Substitutions in a minibinder against a quorum-sensing-regulated virulence factor

The target was a bacterial quorum-sensing-regulated virulence factor, or possibly one domain of it. Its binding site was mostly helical and largely hydrophobic, with a few polar and charged residues.

Target sequence: MPGHINYSILPEHIRDGAQRYIEDGVPPGGFLRAAFEDKLVSSFALADETNIQRMFDIAMFLYNEAPLTCRGSKEEVDRWIEIGGLNGRNIEEKPNDPI

Starting binder sequence: MTLRQINFIKFLFKKIKRLFREAPEVAAANMAAVDQFEKSGKLSKKQTKAAKKQVKKDKKKLQKFAKLFEKHFKDYVKAVKAAS

Folding the sequences together gives this model.
Amino acid sequence: MPGHINYSILPEHIRDGAQRYIEDGVPPGGFLRAAFEDKLVSSFALADETNIQRMFDIAMFLYNEAPLTCRGSKEEVDRWIEIGGLNGRNIEEKPNDPI
Amino acid sequence: MTLRQINFIKFLFKKIKRLFREAPEVAAANMAAVDQFEKSGKLSKKQTKAAKKQVKKDKKKLQKFAKLFEKHFKDYVKAVKAAS
């Protein structure tokens, strides 16, 4: 279903980081940032043992679950963080500044 | 196979090709950097030997991981074909 992202495909220890990044634009940690930025060598170099063994599952998540516009390059990741993820996309419609 | 499965397979195949290309390119760049550091006096001969050994080890590790990823890719393609 569009609008429901299945984070359970990911190894458990990176689910919260991926969710915070995709939904709220919170900058991800080193491995996840490299993966979202499509930096292949960096991703494999930064991956822990679990992520190495499950890199195919992570690729499936990136292609099938992650929004297309949140991944693919450093520029797309930086922009996704700037707009605040899925929950922040409506900010582009002139949100009031809280505080 | 569905169009989405075909496009996912193309996406993965492109990643696999890039990974196999990039691993030796990074290793070569790192070897050149180690040589330059030795030439400029930033590394001793012993440090240079150790750094080059690590570059080769990292390359081997990346190639092993690329093969693991490729195996999962081939298994996925086989499974999708069997289900269609």
């Amino acid at each position: 279903m569009p609008g429901h992202i299945n984070y359970s495909i990911l190894p458990e220890h990176i689910r919260d980081g991926a969710q915070r990044y995709i939904e709220d634009g919170v900058p991800p940690g080193g491995f996840l940032r490299a993966a979202f930025e499509d930096k292949l060598v960096s991703s494999f170099a930064l991956a822990d043992e679990t992520n190495i063994q499950r890199m195919f599952d992570i690729a499936m998540f990136l292609y099938n679950e992650a929004p297309l516009t949140c991944r693919g390059s450093k520029e797309e990741v930086d922009r996704w963080i700037e707009i605040g993820g899925l929950n922040g996309r409506n900010i582009e419609e002139k949100p009031n500044d809280p505080i | 196979m569905t169009l989405r499965q075909i496009n996912f397979i193309k996406f993965l195949f492109k990643k696999i090709k890039r990974l196999f290309r990039e691993a030796p390119e990074v290793a070569a760049a790192n070897m050149a950097a180690v040589d330059q550091f030795e030439k400029s006096g930033k590394l001793s001969k012993k440090q240079t030997k150790a750094a080059k050994k690590q570059v080769k080890k990292d390359k081997k590790k990346l190639q092993k991981f690329a093969k693991l990823f490729e195996k999962h890719f081939k298994d996925y393609v086989k499974a999708v074909k069997a289900a269609s």

The 84-residue minibinder met the site with two helices. Helix 1 contacted the target from D38, L40 and V41 to Y63 and N64, while helix 2 lay mainly against target F44 and F56. Every structure and binding effect here was computed, not measured. Each step made one substitution in the parent, meaning the best design up to that point.

Step 1. L to M at position 19 changed a helix 1 leucine that rested against target L40, V41 and F44. This variant was predicted to bind far less tightly than the parent. It could not be placed reliably on the target, so its contacts were unknown. Flexible methionine may have filled this hydrophobic patch less well than branched leucine.

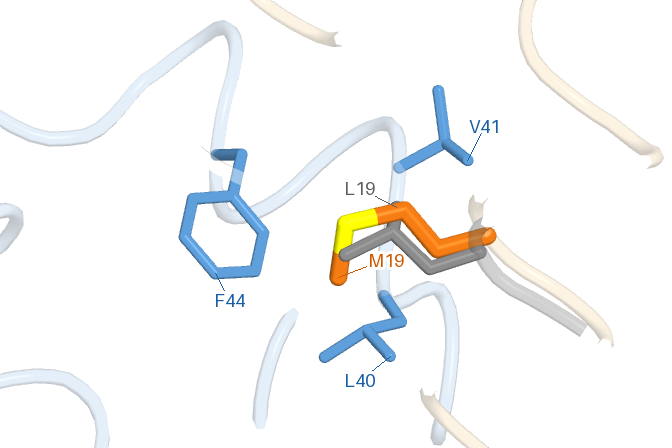
L to M at position 19, with the old side chain gray, the new one orange, and target L40, V41 and F44 blue. The close-ups each come from a single predicted structure, whose polar contacts are dashed; the text follows the consensus of the predictions, so the two can differ.

Step 2. F to W at position 73 enlarged a helix 2 ring that only grazed target F56. With tryptophan introduced, binding was expected to weaken sharply. No dependable bound structure emerged, perhaps because the larger ring lacked room.

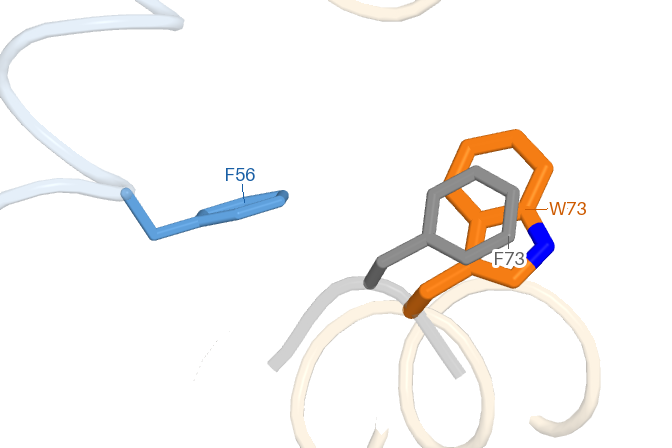
F to W at position 73, overlaid on the parent's pose beside target F56.

Step 3. F to K at position 73 put a charge in place of that same ring at the edge of target F56. Predicted binding went down steeply, and the binder's placement was again uncertain. Together, the two variants suggested a need for a nonpolar side chain of about phenylalanine's size.

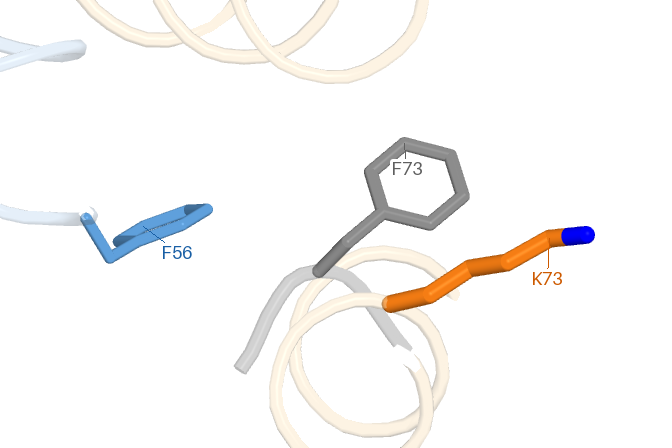
F to K at position 73, overlaid on the parent's pose beside target F56.

Step 4. N to V at position 7 replaced a helix 1 asparagine that brushed target Y63. The variant was modelled as binding much less tightly than the parent. Valine touched that tyrosine just as lightly, so the contacts did not explain the loss.

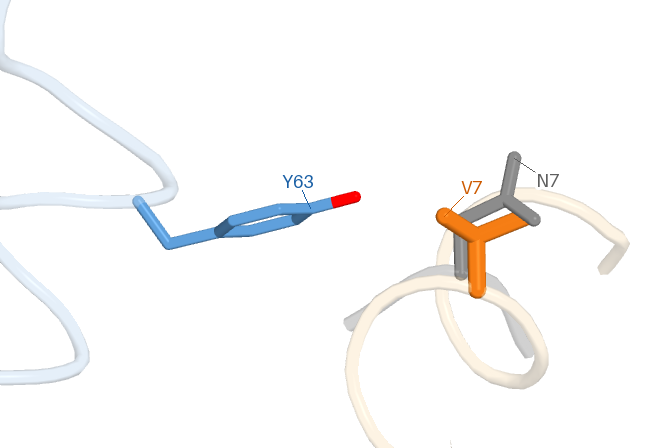
N to V at position 7, near target Y63.

Step 5. L to F at position 62 altered a helix 2 leucine seated on target F44. With phenylalanine there, binding was predicted to weaken greatly. The modelled complex was too uncertain to show contacts, but a rigid ring may have crowded a space suited to leucine.

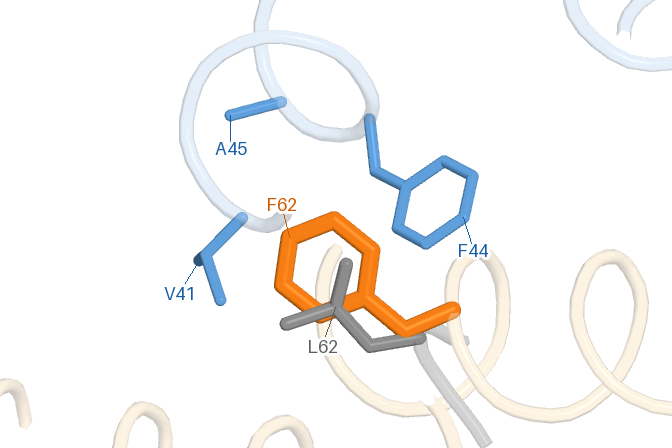
L to F at position 62, with target V41, F44 and A45.

Step 6. F to A at position 11 removed a helix 1 ring that lay against target Y63. Computed binding fell a long way, leaving no trustworthy bound arrangement. Alanine's methyl group was probably too small to replace the contact between the two aromatic rings.

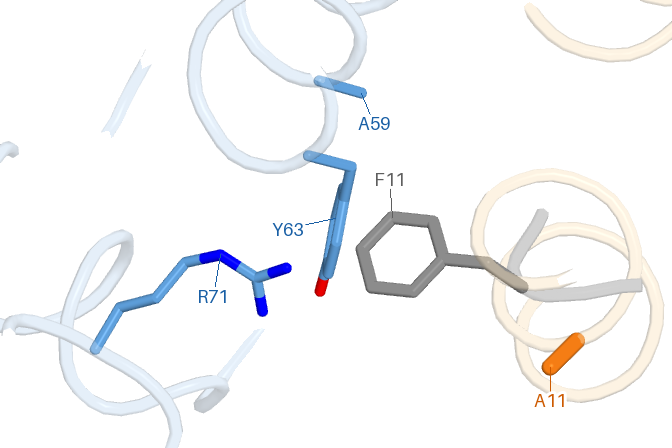
F to A at position 11, with target A59, Y63 and R71.

Step 7. Y to F at position 76 took the hydroxyl off a helix 2 tyrosine that leaned on target F56. This variant was expected to bind far less tightly than the parent. Its position on the target was unresolved. The hydroxyl apparently mattered, although no hydrogen bond from it to the target had been seen that would explain why.

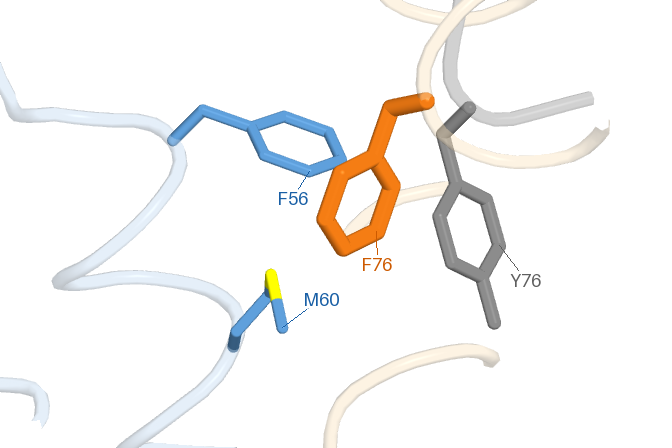
Y to F at position 76, overlaid on the parent's pose with target F56 and M60.

Step 8. H to Y at position 72 changed another helix 2 residue in contact with target F56. Once tyrosine was introduced, modelled binding weakened. The new ring still met the same phenylalanine, so its extra bulk may simply have fitted less comfortably. The starting design remained the parent.

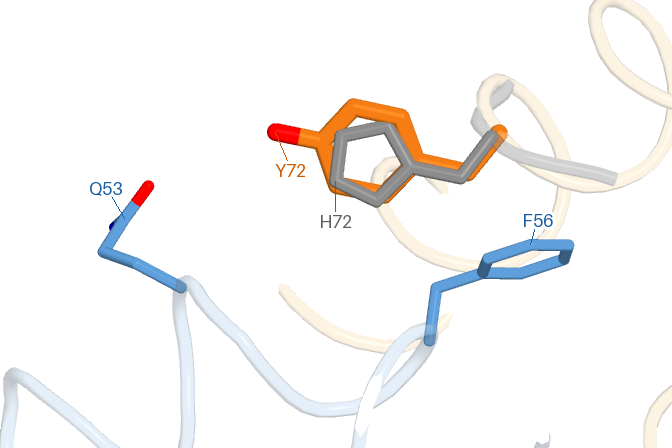
H to Y at position 72, with target Q53 and F56.

Step 9. F to W at position 11 enlarged the helix 1 ring lying against target Y63. Predicted binding went up substantially, and this variant became the parent. Tryptophan kept that contact and also reached target A59. Taken with the alanine result, this suggested that the patch rewarded a broad aromatic surface.

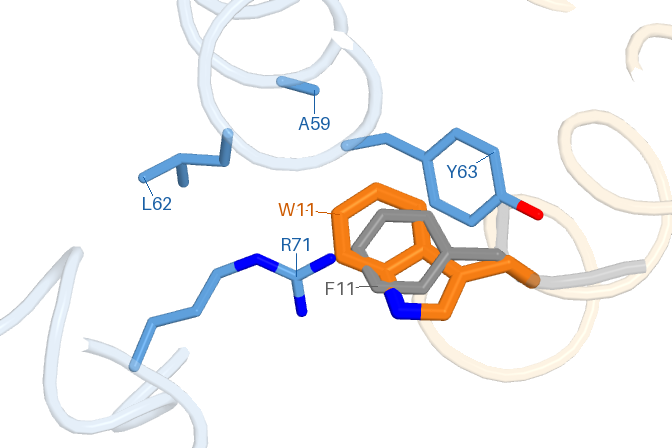
F to W at position 11, with target A59, L62, Y63 and R71.

Step 10. R to Y at position 18 replaced a helix 1 arginine that formed a salt bridge with target D38, hydrogen-bonded to its backbone and rested on target L40. The variant was predicted to bind less tightly than the parent. Tyrosine contacted target V41 instead. Binder F65 gained contacts with target L40 and M55, but binder F8 lost target F56, and binder L19 lost target V41 and F44. The rearranged packing probably could not make up for the missing polar bonds.

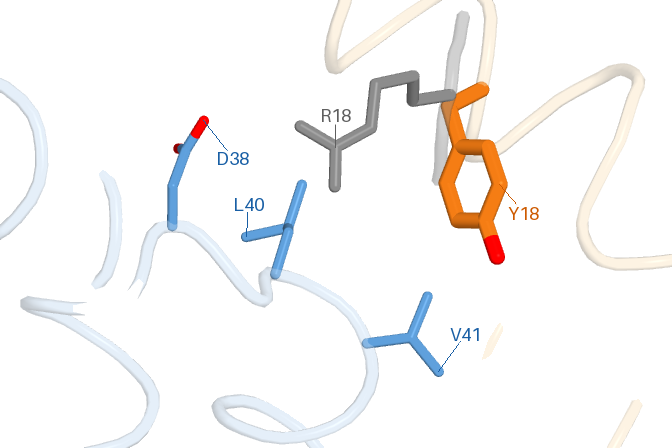
R to Y at position 18, with target D38, L40 and V41.

Step 11. F to N at position 65 put a small polar residue in place of a helix 2 ring touching target F44 and I52. With asparagine introduced, binding was expected to improve, and the substitution was carried forward alongside binder W11. Asparagine kept only the contact with target I52, but binder L12 now reached target A59 and binder F73 settled against target F56. Removing bulk may have let the helices seat better elsewhere.

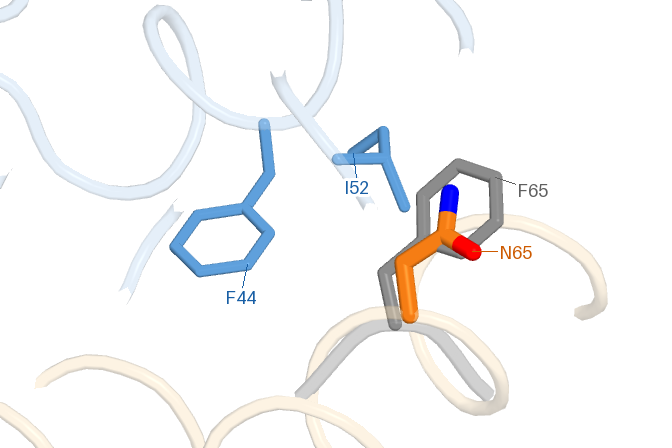
F to N at position 65, with target F44 and I52.

Step 12. Y to L at position 76 exchanged the helix 2 tyrosine on target F56 for an aliphatic side chain. Computed binding dropped sharply. Leucine still touched target F56, but the contacts just gained by binder L12 and F73 disappeared. Since phenylalanine had also fared badly, tyrosine's full length and polar tip may have helped position the binder.

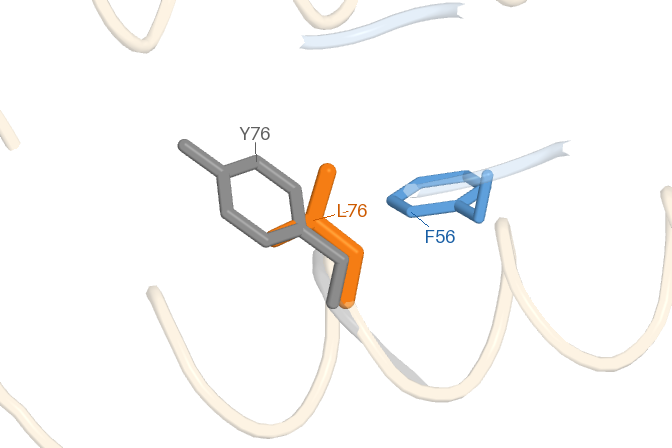
Y to L at position 76, beside target F56.

Step 13. H to N at position 72 shortened the helix 2 side chain resting on target F56. This variant was modelled as binding about as tightly as the parent, which was retained. Asparagine preserved the contact, suggesting that a compact polar residue was enough where the larger tyrosine had been a poorer fit.

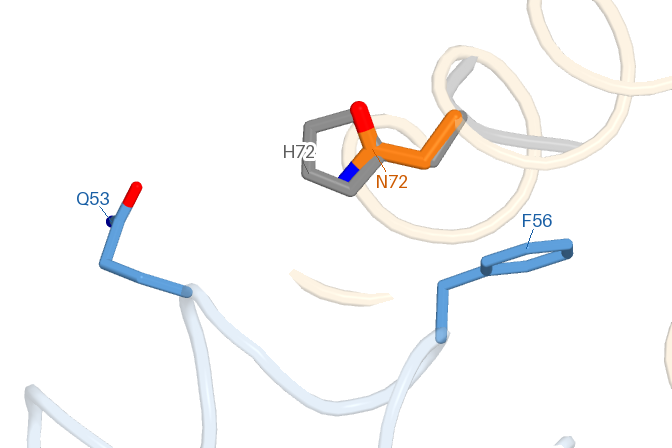
H to N at position 72, with target Q53 and F56.

Step 14. R to V at position 18 removed the arginine that engaged target D38 and L40. With valine in its place, binding was predicted to weaken. Valine made no consistent target contact, and the contacts of binder L12 with target A59 and binder F73 with target F56 were lost. It likely lacked both the reach and the charge to hold the target's aspartate.

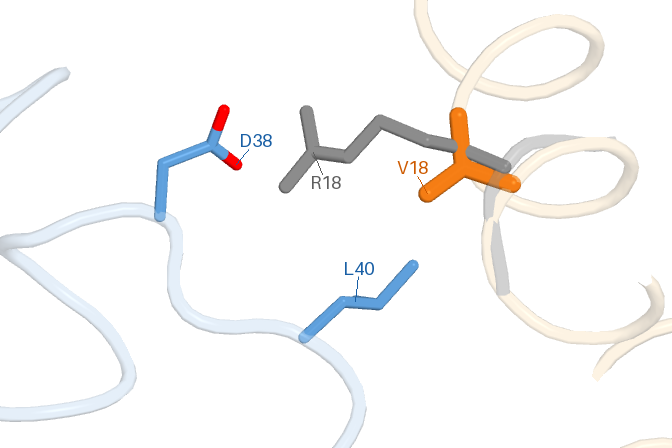
R to V at position 18, with target D38 and L40.

Step 15. N to S at position 7 trimmed the helix 1 asparagine on the fringe of target Y63. Expected binding went down. Serine still skimmed that tyrosine, while binder L12 lost touch with target A59. A small shift of helix 1 could have been responsible.

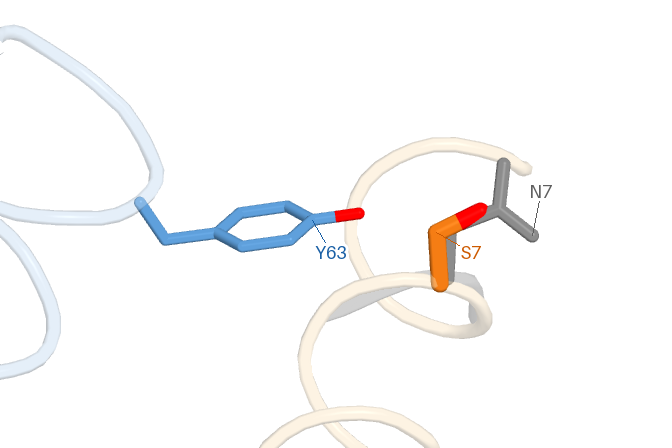
N to S at position 7, near target Y63.

Step 16. N to F at position 7 placed a large ring where asparagine had lightly touched target Y63. The variant was computed to bind far less tightly than the parent, and no reliable docked structure resulted. Both hydrophobic replacements had caused large losses and serine a more moderate one, hinting at a preference for polarity that the target contacts did not explain.

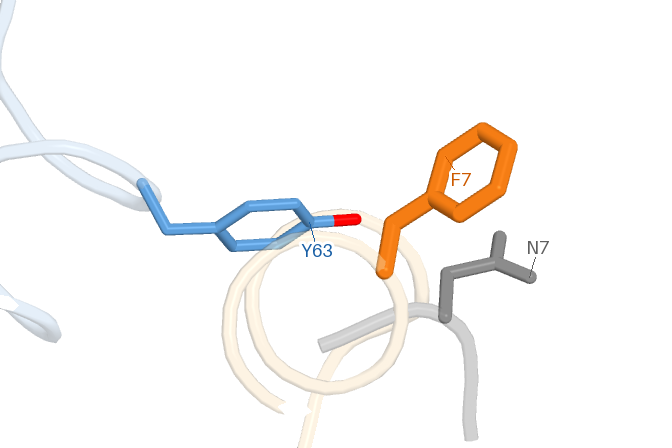
N to F at position 7, overlaid on the parent's pose near target Y63.

Step 17. R to T at position 18 swapped the arginine on target D38 and L40 for a short, neutral, polar residue. With threonine introduced, modelled binding weakened. Threonine touched target L40 but made neither bond to target D38, and binder L12 and F73 lost the same contacts as with valine. All three replacements pointed to a need for arginine's long, positively charged side chain.

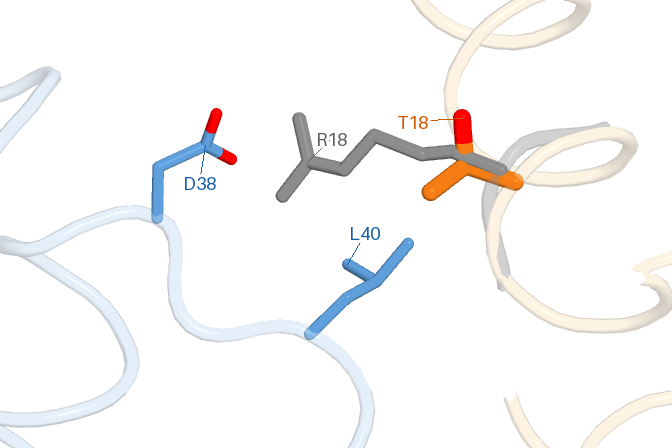
R to T at position 18, with target D38 and L40.

Step 18. A to I at position 23 enlarged a helix 1 residue that scarcely reached target V41. Predicted binding went up, and the substitution was kept. Isoleucine still only grazed that valine, but binder L62 gained a contact with target A45. The benefit may therefore have been indirect, perhaps through packing between the binder's helices.

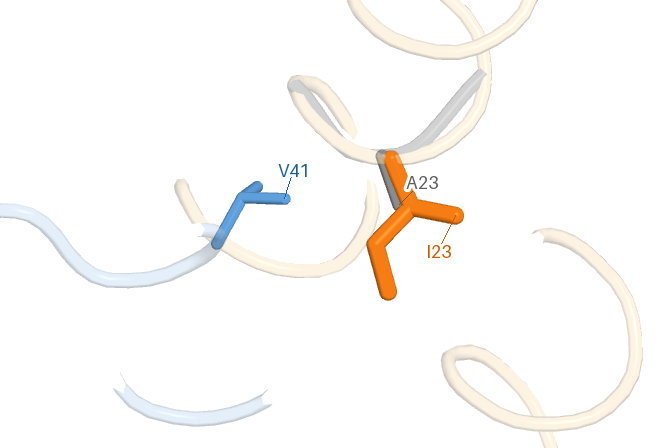
A to I at position 23, near target V41.

The best design overall combined F to W at position 11, F to N at position 65 and A to I at position 23. It was predicted to bind far more tightly than the starting design, and its interface was modelled with confidence.

Final binder sequence: MTLRQINFIKWLFKKIKRLFREIPEVAAANMAAVDQFEKSGKLSKKQTKAAKKQVKKDKKKLQKNAKLFEKHFKDYVKAVKAAS

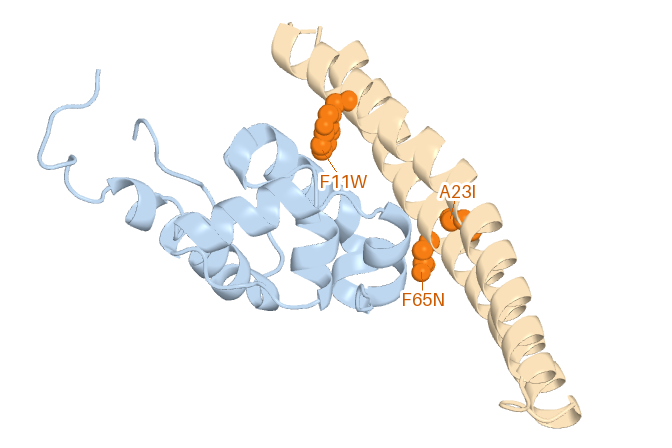
The final complex, with the target pale blue, the binder pale orange, and side chains that differ from the start as orange spheres.

The predictions favored a hydrophobic interface with polar anchors. Target F56 was surrounded by binder F8, L12, F69, H72, F73 and Y76, while binder L19, V26 and L62 covered the patch formed by target L40, V41, F44 and A45. A large aromatic was preferred at binder position 11, against target Y63, although its added contact with target A59 did not persist in the final model. Binder K15 and R18 supplied positive charges for target D38, and binder R4 hydrogen-bonded to target N64. Of those three anchors, only R18 was tested.

Among the binder residues compared, the predictions also favored leucine at 19 and 62, phenylalanine at 73, tyrosine at 76, isoleucine at 23, asparagine at 7 and 65, and histidine or asparagine at 72. They argued against adding bulk at 62, 72 or 73, putting a lysine at 73, removing the ring at 11 or giving up the charge at 18. They also warned against treating light contact as freedom to substitute, since positions 7 and 73 hardly touched the target at the start, yet every replacement tried there lowered predicted binding.